The target is an AraC family transcriptional regulator from Cyanophyceae.

Target sequence: MTDQPSLFLKKEWQDITVEYGLLESVGDFEFAMPKHAISVAFIPHDRVTWSVDGRKQTTALPAGSAFLYSDREFVWHHREKASEYVTLYLDPDYLKQTAVENNLPSETRLTHRVIFPDPTITQVTH

Starting nanobody, numbered sequentially along the chain: EVQLVESGGGLVQAGGSLRLSCVASGITIERLVLAWYRQPPGNERDWVATIVLQLTLYADSVKGRFTVSRDNAKNTLYLQMNSLEPEDTATYYCWDILGDIWGQGTLVTVSS

Backbone model:
Amino acid sequence: MTDQPSLFLKKEWQDITVEYGLLESVGDFEFAMPKHAISVAFIPHDRVTWSVDGRKQTTALPAGSAFLYSDREFVWHHREKASEYVTLYLDPDYLKQTAVENNLPSETRLTHRVIFPDPTITQVTH
Amino acid sequence: EVQLVESGGGLVQAGGSLRLSCVASGITIERLVLAWYRQPPGNERDWVATIVLQLTLYADSVKGRFTVSRDNAKNTLYLQMNSLEPEDTATYYCWDILGDIWGQGTLVTVSS
Repeated sequence: MTDQPSLFLKKEWQDITVEYGLLESVGDFEFAMPKHAISVAFIPHDRVTWSVDGRKQTTALPAGSAFLYSDREFVWHHREKASEYVTLYLDPDYLKQTAVENNLPSETRLTHRVIFPDPTITQVTH
Repeated sequence: EVQLVESGGGLVQAGGSLRLSCVASGITIERLVLAWYRQPPGNERDWVATIVLQLTLYADSVKGRFTVSRDNAKNTLYLQMNSLEPEDTATYYCWDILGDIWGQGTLVTVSS
């Protein structure tokens, strides 16, 4: 099922695109991100299920949690509520600059994962 | 090394105001995805606000009372808190979401 957002804002900067919107549909969704991305979700969910490398994971999603996406990685996602979100699409130049600023290899890539707002739950991948 | 350092917490009467600061070093905040979270005593961290470039978003419980802003020249994120209530008592943290880096927190106590 392809998801169709109600977009409130889409703005482009030189190496970053920001999208703010609302995904009102619930159920199962499949998509591939065209770029590396970070999405921040603002509606809390008691239960969200997603697929990482073909394996399903289910967890509560507190408000402000983030999803990281690798470019062109196929993602399956299940939600039981609407999702108000911000997605930051990252050009390769932005990732290179950010990696260098954090003393990481310039070819560092994002991996598909969820980052929770509790440092004891989530390990950071850069 | 990237660090975030919060400051500006303290004791304030209900109805009062405080401005919290989060100073970044080792990274430029202008292009970051940054958030404020708070941890009330004995509770889990709650989302307060997120800033992405020029876009700001707030939890329902703080809308209209709290404002996030950024001073790129000072590499500092601010949280202006007005009309404070005792329920706002918490340790406030800034969070660099992409880097998963937290500050050490600053305590805000709002008395009746």

Every structure and binding outcome described here is computed rather than measured.

How does L98F, in the binder's CDR3, look for binding?

Result: Unremarkable, with predicted binding about unchanged. Neither leucine nor the larger phenylalanine gives a reliable pose, so there are no contacts to compare. The starting design stays.

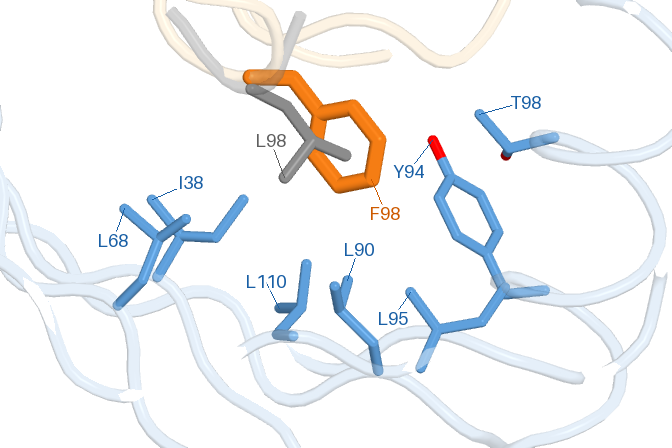
L98F with target residues including I38, L95 and L110; the old side chain is gray, the new one orange and the target's residues blue. The close-ups each come from a single predicted structure, whose polar contacts are dashed; only those that persist from model to model count as bonds in the text.

Does L57I, in CDR2, compromise binding relative to the best design so far?

Result: No, it is a predicted improvement, and it is carried forward. The binder now takes a defined pose, with I57 against target Y20 and F42. Isoleucine is as hydrophobic as leucine but branches closer to the backbone, a shape that may suit these aromatic rings.

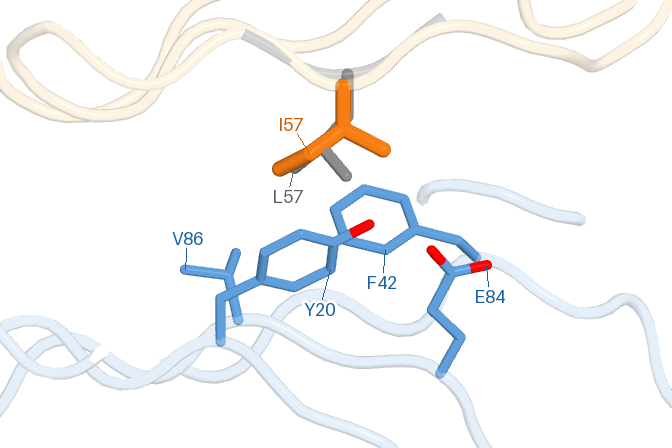
L57I with target Y20, F42, E84 and V86.

Were the binder to carry L32I in CDR1, how would it fare?

Result: Likely on par with the best design so far, which keeps L32. Both side chains rest on target L88 and Y94, suggesting that this hydrophobic spot accepts either branching pattern.

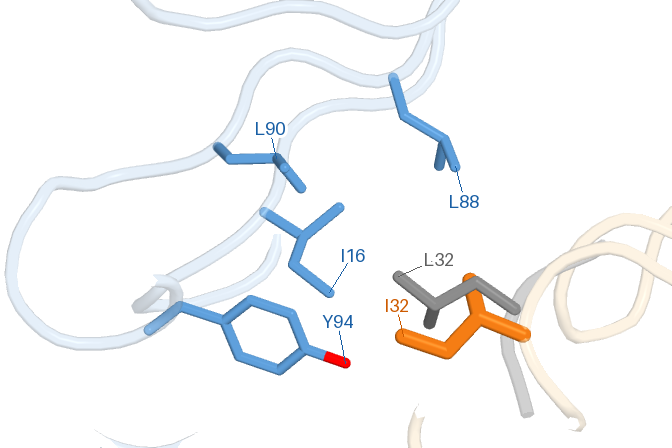
L32I with target I16, L88, L90 and Y94.

Would L55R, in CDR2, be a step backward for this binder?

Result: No, the prediction is more like standing still, and L55 stays. Arginine keeps leucine's contact with target Y20 but loses target L9, and the pose shifts. Binder R31 gains packing with target W13 and a salt bridge to D15, and binder V33 meets target V86. Meanwhile, binder Y37 loses its hydrogen bond to the target's A63 backbone, and binder V52 leaves target V18 and L88. The gains and losses plausibly cancel.

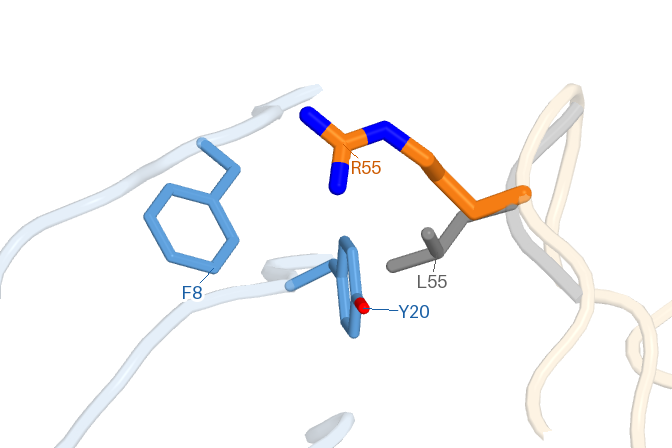
L55R with target F8 and Y20, the old binder laid onto the new pose.

How does W95I, in CDR3, look for binding?

Result: Very poor; predicted binding deteriorates sharply, and W95 stays. Tryptophan lies against target I115, F116 and P117, whereas the isoleucine design cannot be placed with confidence. A small branched side chain probably cannot cover the same surface as the broad indole ring.

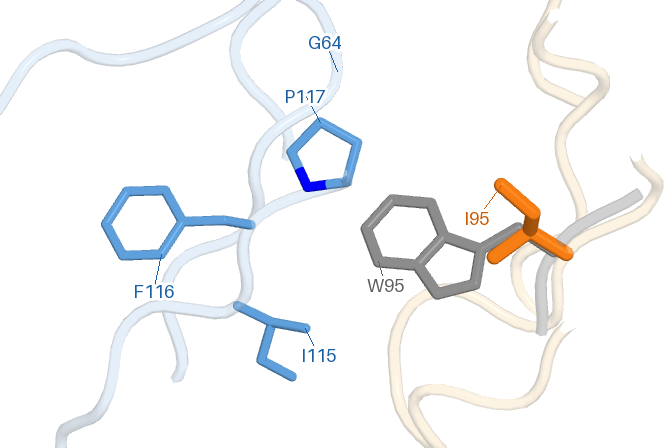
W95I overlaid on the earlier pose, with target I115, F116 and P117.

Does W95L compromise binding relative to the best design so far?

Result: Yes, it severely compromises predicted binding and is dropped. The packing on target I115, F116 and P117 again gives way to an uncertain pose. Since leucine fares like isoleucine, hydrophobicity alone seems insufficient here.

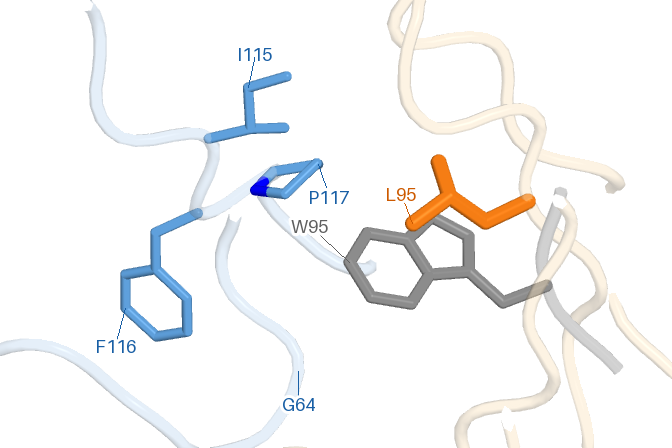
W95L with target G64, I115, F116 and P117.

Were the binder to carry L32E in CDR1 with W95F and L98Y in CDR3, how would it fare?

Result: Likely worse than the best design so far, so none is kept. Beforehand, binder L32 meets target L88 and Y94, binder W95 covers target I115 to P117, and binder L98 meets target I38. Afterward, no dependable pose emerges. A charge on a hydrophobic patch or a smaller ring at binder position 95 could contribute, but the changes are not separated.

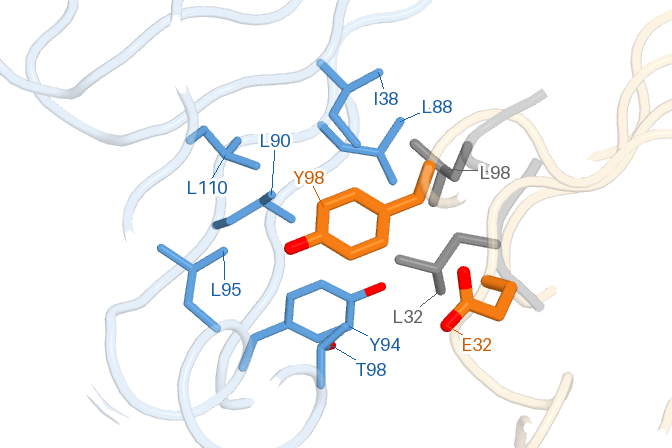
L98Y and L32E with target residues including I38, L88, Y94 and L95.

Would L53A, T56I and I57L, all in CDR2, be a step backward?

Result: Yes, predicted binding worsens greatly, and the set is discarded. Binder L53 normally touches target W13, V18 and L88, binder I57 touches target Y20 and F42, and binder T56 has no lasting contact. The new design has no settled pose. Trimming L53 and undoing the earlier gain at position 57 may both matter.

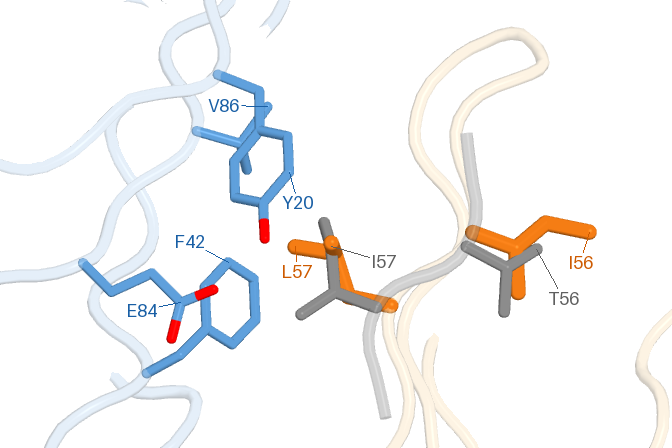
I57L and T56I with target Y20, F42, E84 and V86.

How does L98Y alone look for binding?

Result: Poor; predicted binding deteriorates, and L98 stays. Tyrosine keeps leucine's contact with target I38, adds target L95, T98, A99 and L110, and makes a backbone hydrogen bond to target R109. Binder L53 also reaches target I16. These added contacts do not explain the decline. The pose does survive, suggesting that its loss in the earlier design with L98Y involves L32E or W95F.

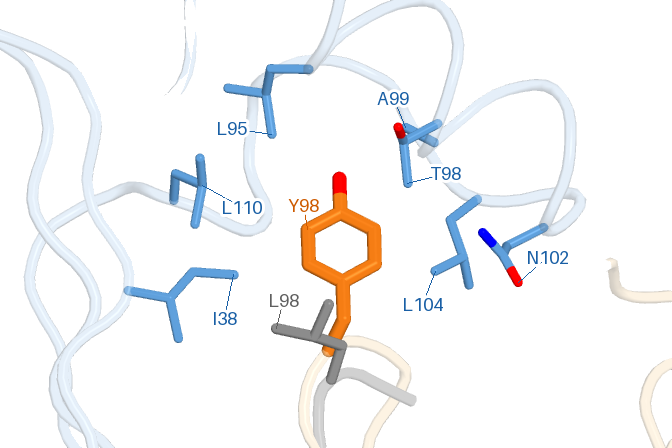
L98Y with target residues including I38, L95, T98, A99 and L110.

Does I97R, in CDR3, compromise binding?

Result: Yes, predicted binding suffers badly, and I97 stays. Isoleucine only grazes target V40, G64, A66 and I115, yet arginine leaves the binder without a clear placement. A long, charged side chain may find neither room nor a partner among these largely nonpolar residues.

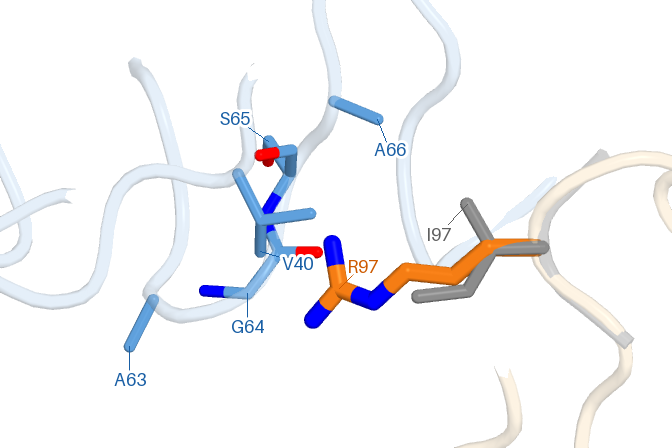
I97R overlaid on the earlier pose, with target V40, G64 and A66.

Were the binder to carry V33I in CDR1 with T50F and V52F in CDR2, how would it fare?

Result: Likely worse than the best design so far, which stands. Binder V33 brushes target V40 and L88, binder T50 meets target F42, and binder V52 sits against target V18, V86 and L88. With all three enlarged, the pose becomes uncertain. Crowding is plausible, though no single change can be blamed.

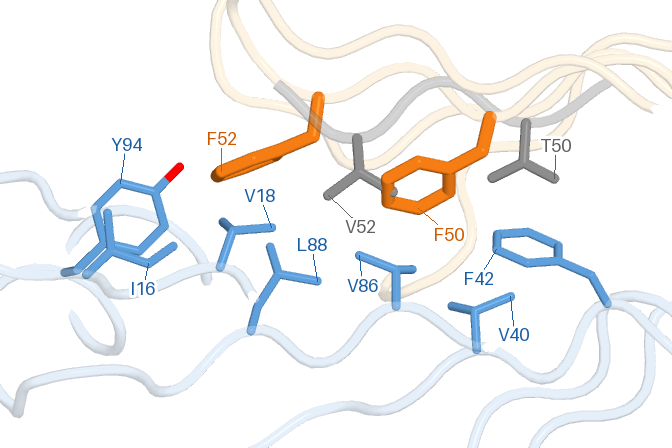
V52F and T50F with target residues including V18, F42, V86 and L88.

Would I57P, in CDR2, be a step backward for this binder?

Result: Yes, modelled binding worsens, and I57 stays. Isoleucine's packing on target Y20 and F42 is replaced by an unreliable pose. Proline has less reach and restricts the backbone, either of which could spoil the fit.

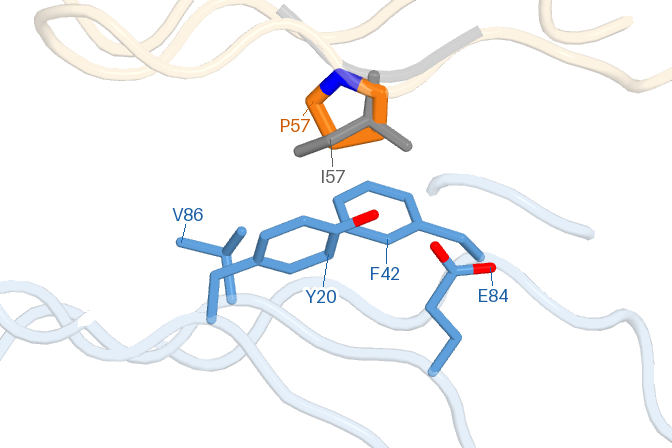
I57P with target Y20, F42, E84 and V86.

How do T28P and E30S in CDR1, together with I57L in CDR2, look for binding?

Result: Poor; predicted binding deteriorates, and none is kept. Binder positions 28 and 30 make no consistent contact before or after. Binder L57 still meets target Y20 and F42, but its neighbor L55 loses target L9. This fits a preference for isoleucine at 57, although the CDR1 changes may contribute.

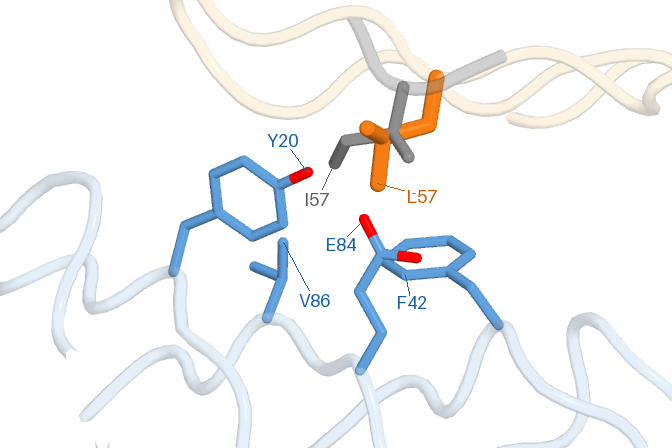
I57L with target Y20, F42, E84 and V86.

Does I29V, in CDR1, compromise binding relative to the best design so far?

Result: No, it is a predicted improvement, and it joins L57I. Isoleucine has no persistent contact, while the smaller valine just brushes target N102. Binder L53 also loses target V18. These small differences leave the gain unexplained.

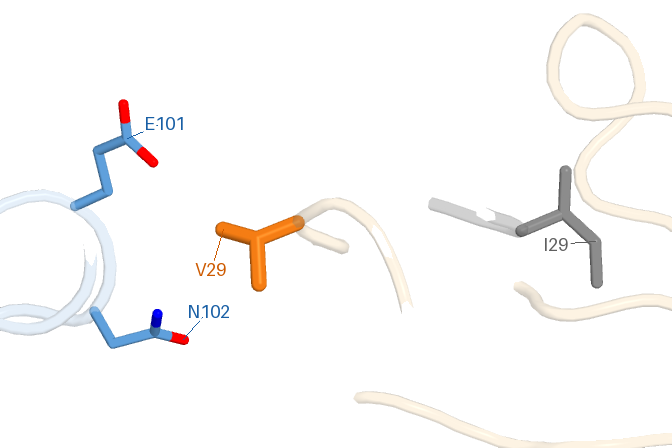
I29V with target E101 and N102, the old binder laid onto the new pose.

Were the binder to carry T50F and V52W in CDR2 with W95M in CDR3, how would it fare?

Result: Likely far worse, so the best design so far stands. Binder T50 rests on target F42, binder V52 on target V86 and L88, and binder W95 on target I115 to P117. No convincing pose remains after the changes. The design repeats two suspected problems: added bulk in CDR2 and removal of the indole at 95.

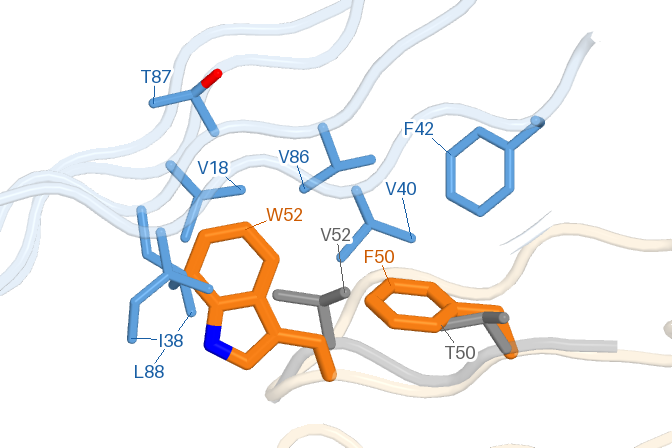
V52W and T50F overlaid on the earlier pose, with target V40, F42, V86 and L88.

Would L53P, in CDR2, be a step backward for this binder?

Result: No, it is a predicted step forward, and it is kept. Proline retains leucine's contact with target W13 and gives up target L88. Binder T50 now reaches target V40, and binder Q54 reaches target W13. Proline may hold the loop in a shape that presents these neighbors better.

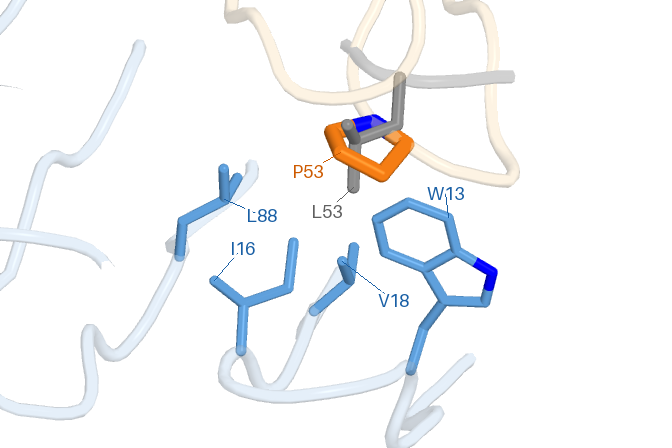
L53P with target W13, I16, V18 and L88.

How do G26Q and L32A in CDR1, together with L98F in CDR3, look for binding?

Result: Promising: predicted binding improves, and all three are carried forward. Where glycine only skims target E101, binder Q26 packs against it and hydrogen bonds to its backbone and to target N103. Binder position 32 touches target Y94 lightly either way. Binder L98, which by now contacts target L68, becomes a phenylalanine lying against target L95, T98, N102 and L110.

Binder T28 also gains a backbone hydrogen bond to target E101, and binder R31 bonds to target T98 and the Y94 backbone. A closer fit along this target helix probably helps, but the credit belongs to the set. L98F alone makes no clear difference in the starting design.

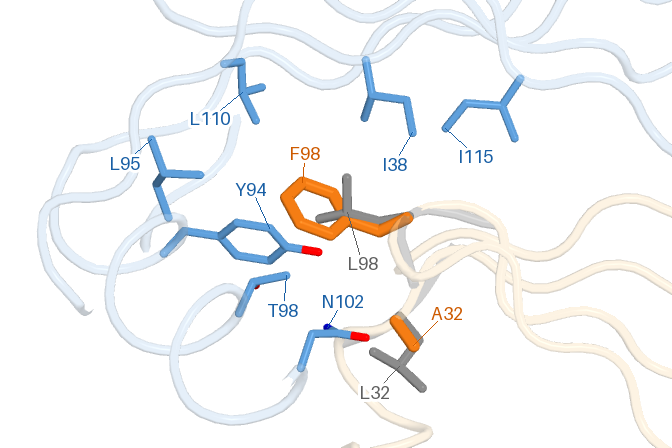
L98F and L32A with target residues including Y94, L95, T98, N102 and L110.

Do Q26G in CDR1 and P53Q and Q54A in CDR2 compromise binding?

Result: Yes, predicted binding falls steeply, and the changes are dropped. Glycine loses Q26's hydrogen bonds and only grazes target E101. Binder Q53 keeps proline's current contacts with target W13 and I16, but binder A54 merely brushes W13, where glutamine packs on both target K11 and W13.

Binder T28 loses its backbone bond to target E101, and binder E30 and R31 leave target W13. New contacts from binder V2, R31 and V52 to target N102, Q97 and V18, respectively, apparently do not compensate. The losses around target E101 and W13 may both contribute.

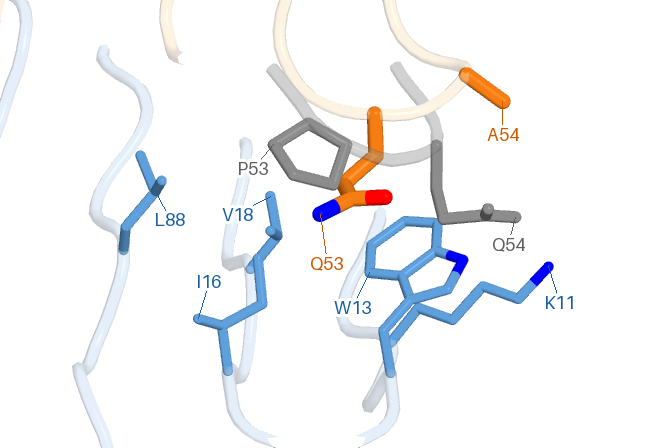
P53Q and Q54A with target residues including K11, W13 and I16.

The best design overall carries G26Q, I29V, L32A, L53P, L57I and L98F. It has a confidently modelled interface and is predicted to bind far better than the start.

Final sequence: EVQLVESGGGLVQAGGSLRLSCVASQITVERAVLAWYRQPPGNERDWVATIVPQLTIYADSVKGRFTVSRDNAKNTLYLQMNSLEPEDTATYYCWDIFGDIWGQGTLVTVSS

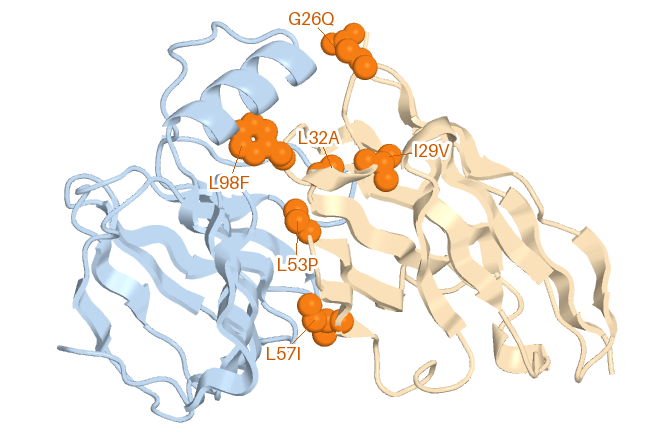
The whole final complex, with the target pale blue, the binder pale orange and the side chains that differ from the start as orange spheres.

The predictions favor a binder that covers this target's hydrophobic strands with well-fitted side chains and forms hydrogen bonds along the helix bearing target E101. In CDR3, they favor tryptophan at 95, against target I115, F116 and P117, and isoleucine over arginine at 97. In CDR2, they favor isoleucine at 57, against target Y20 and F42, and proline at 53, beside target W13, with compact T50 and V52 and with Q54 reaching target K11 and W13.

Binder Q26, A32 and F98 are favored as a group, on a background containing V29. Q26 supplies hydrogen bonds and F98 aromatic packing, while binder T28 hydrogen bonds to target E101 and binder R31 forms a salt bridge with it. Binder framework residues Y37, R45, W47 and W102 complete the modelled interface around target F42, A63, P117 and P119, though they are untested.

The predictions argue against aliphatic replacements for binder W95, arginine at 97, tyrosine at 98, and leucine or proline at 57. Less certainly, because the evidence comes from combined changes, they also disfavor large aromatics at binder positions 50 and 52 and a negative charge at 32.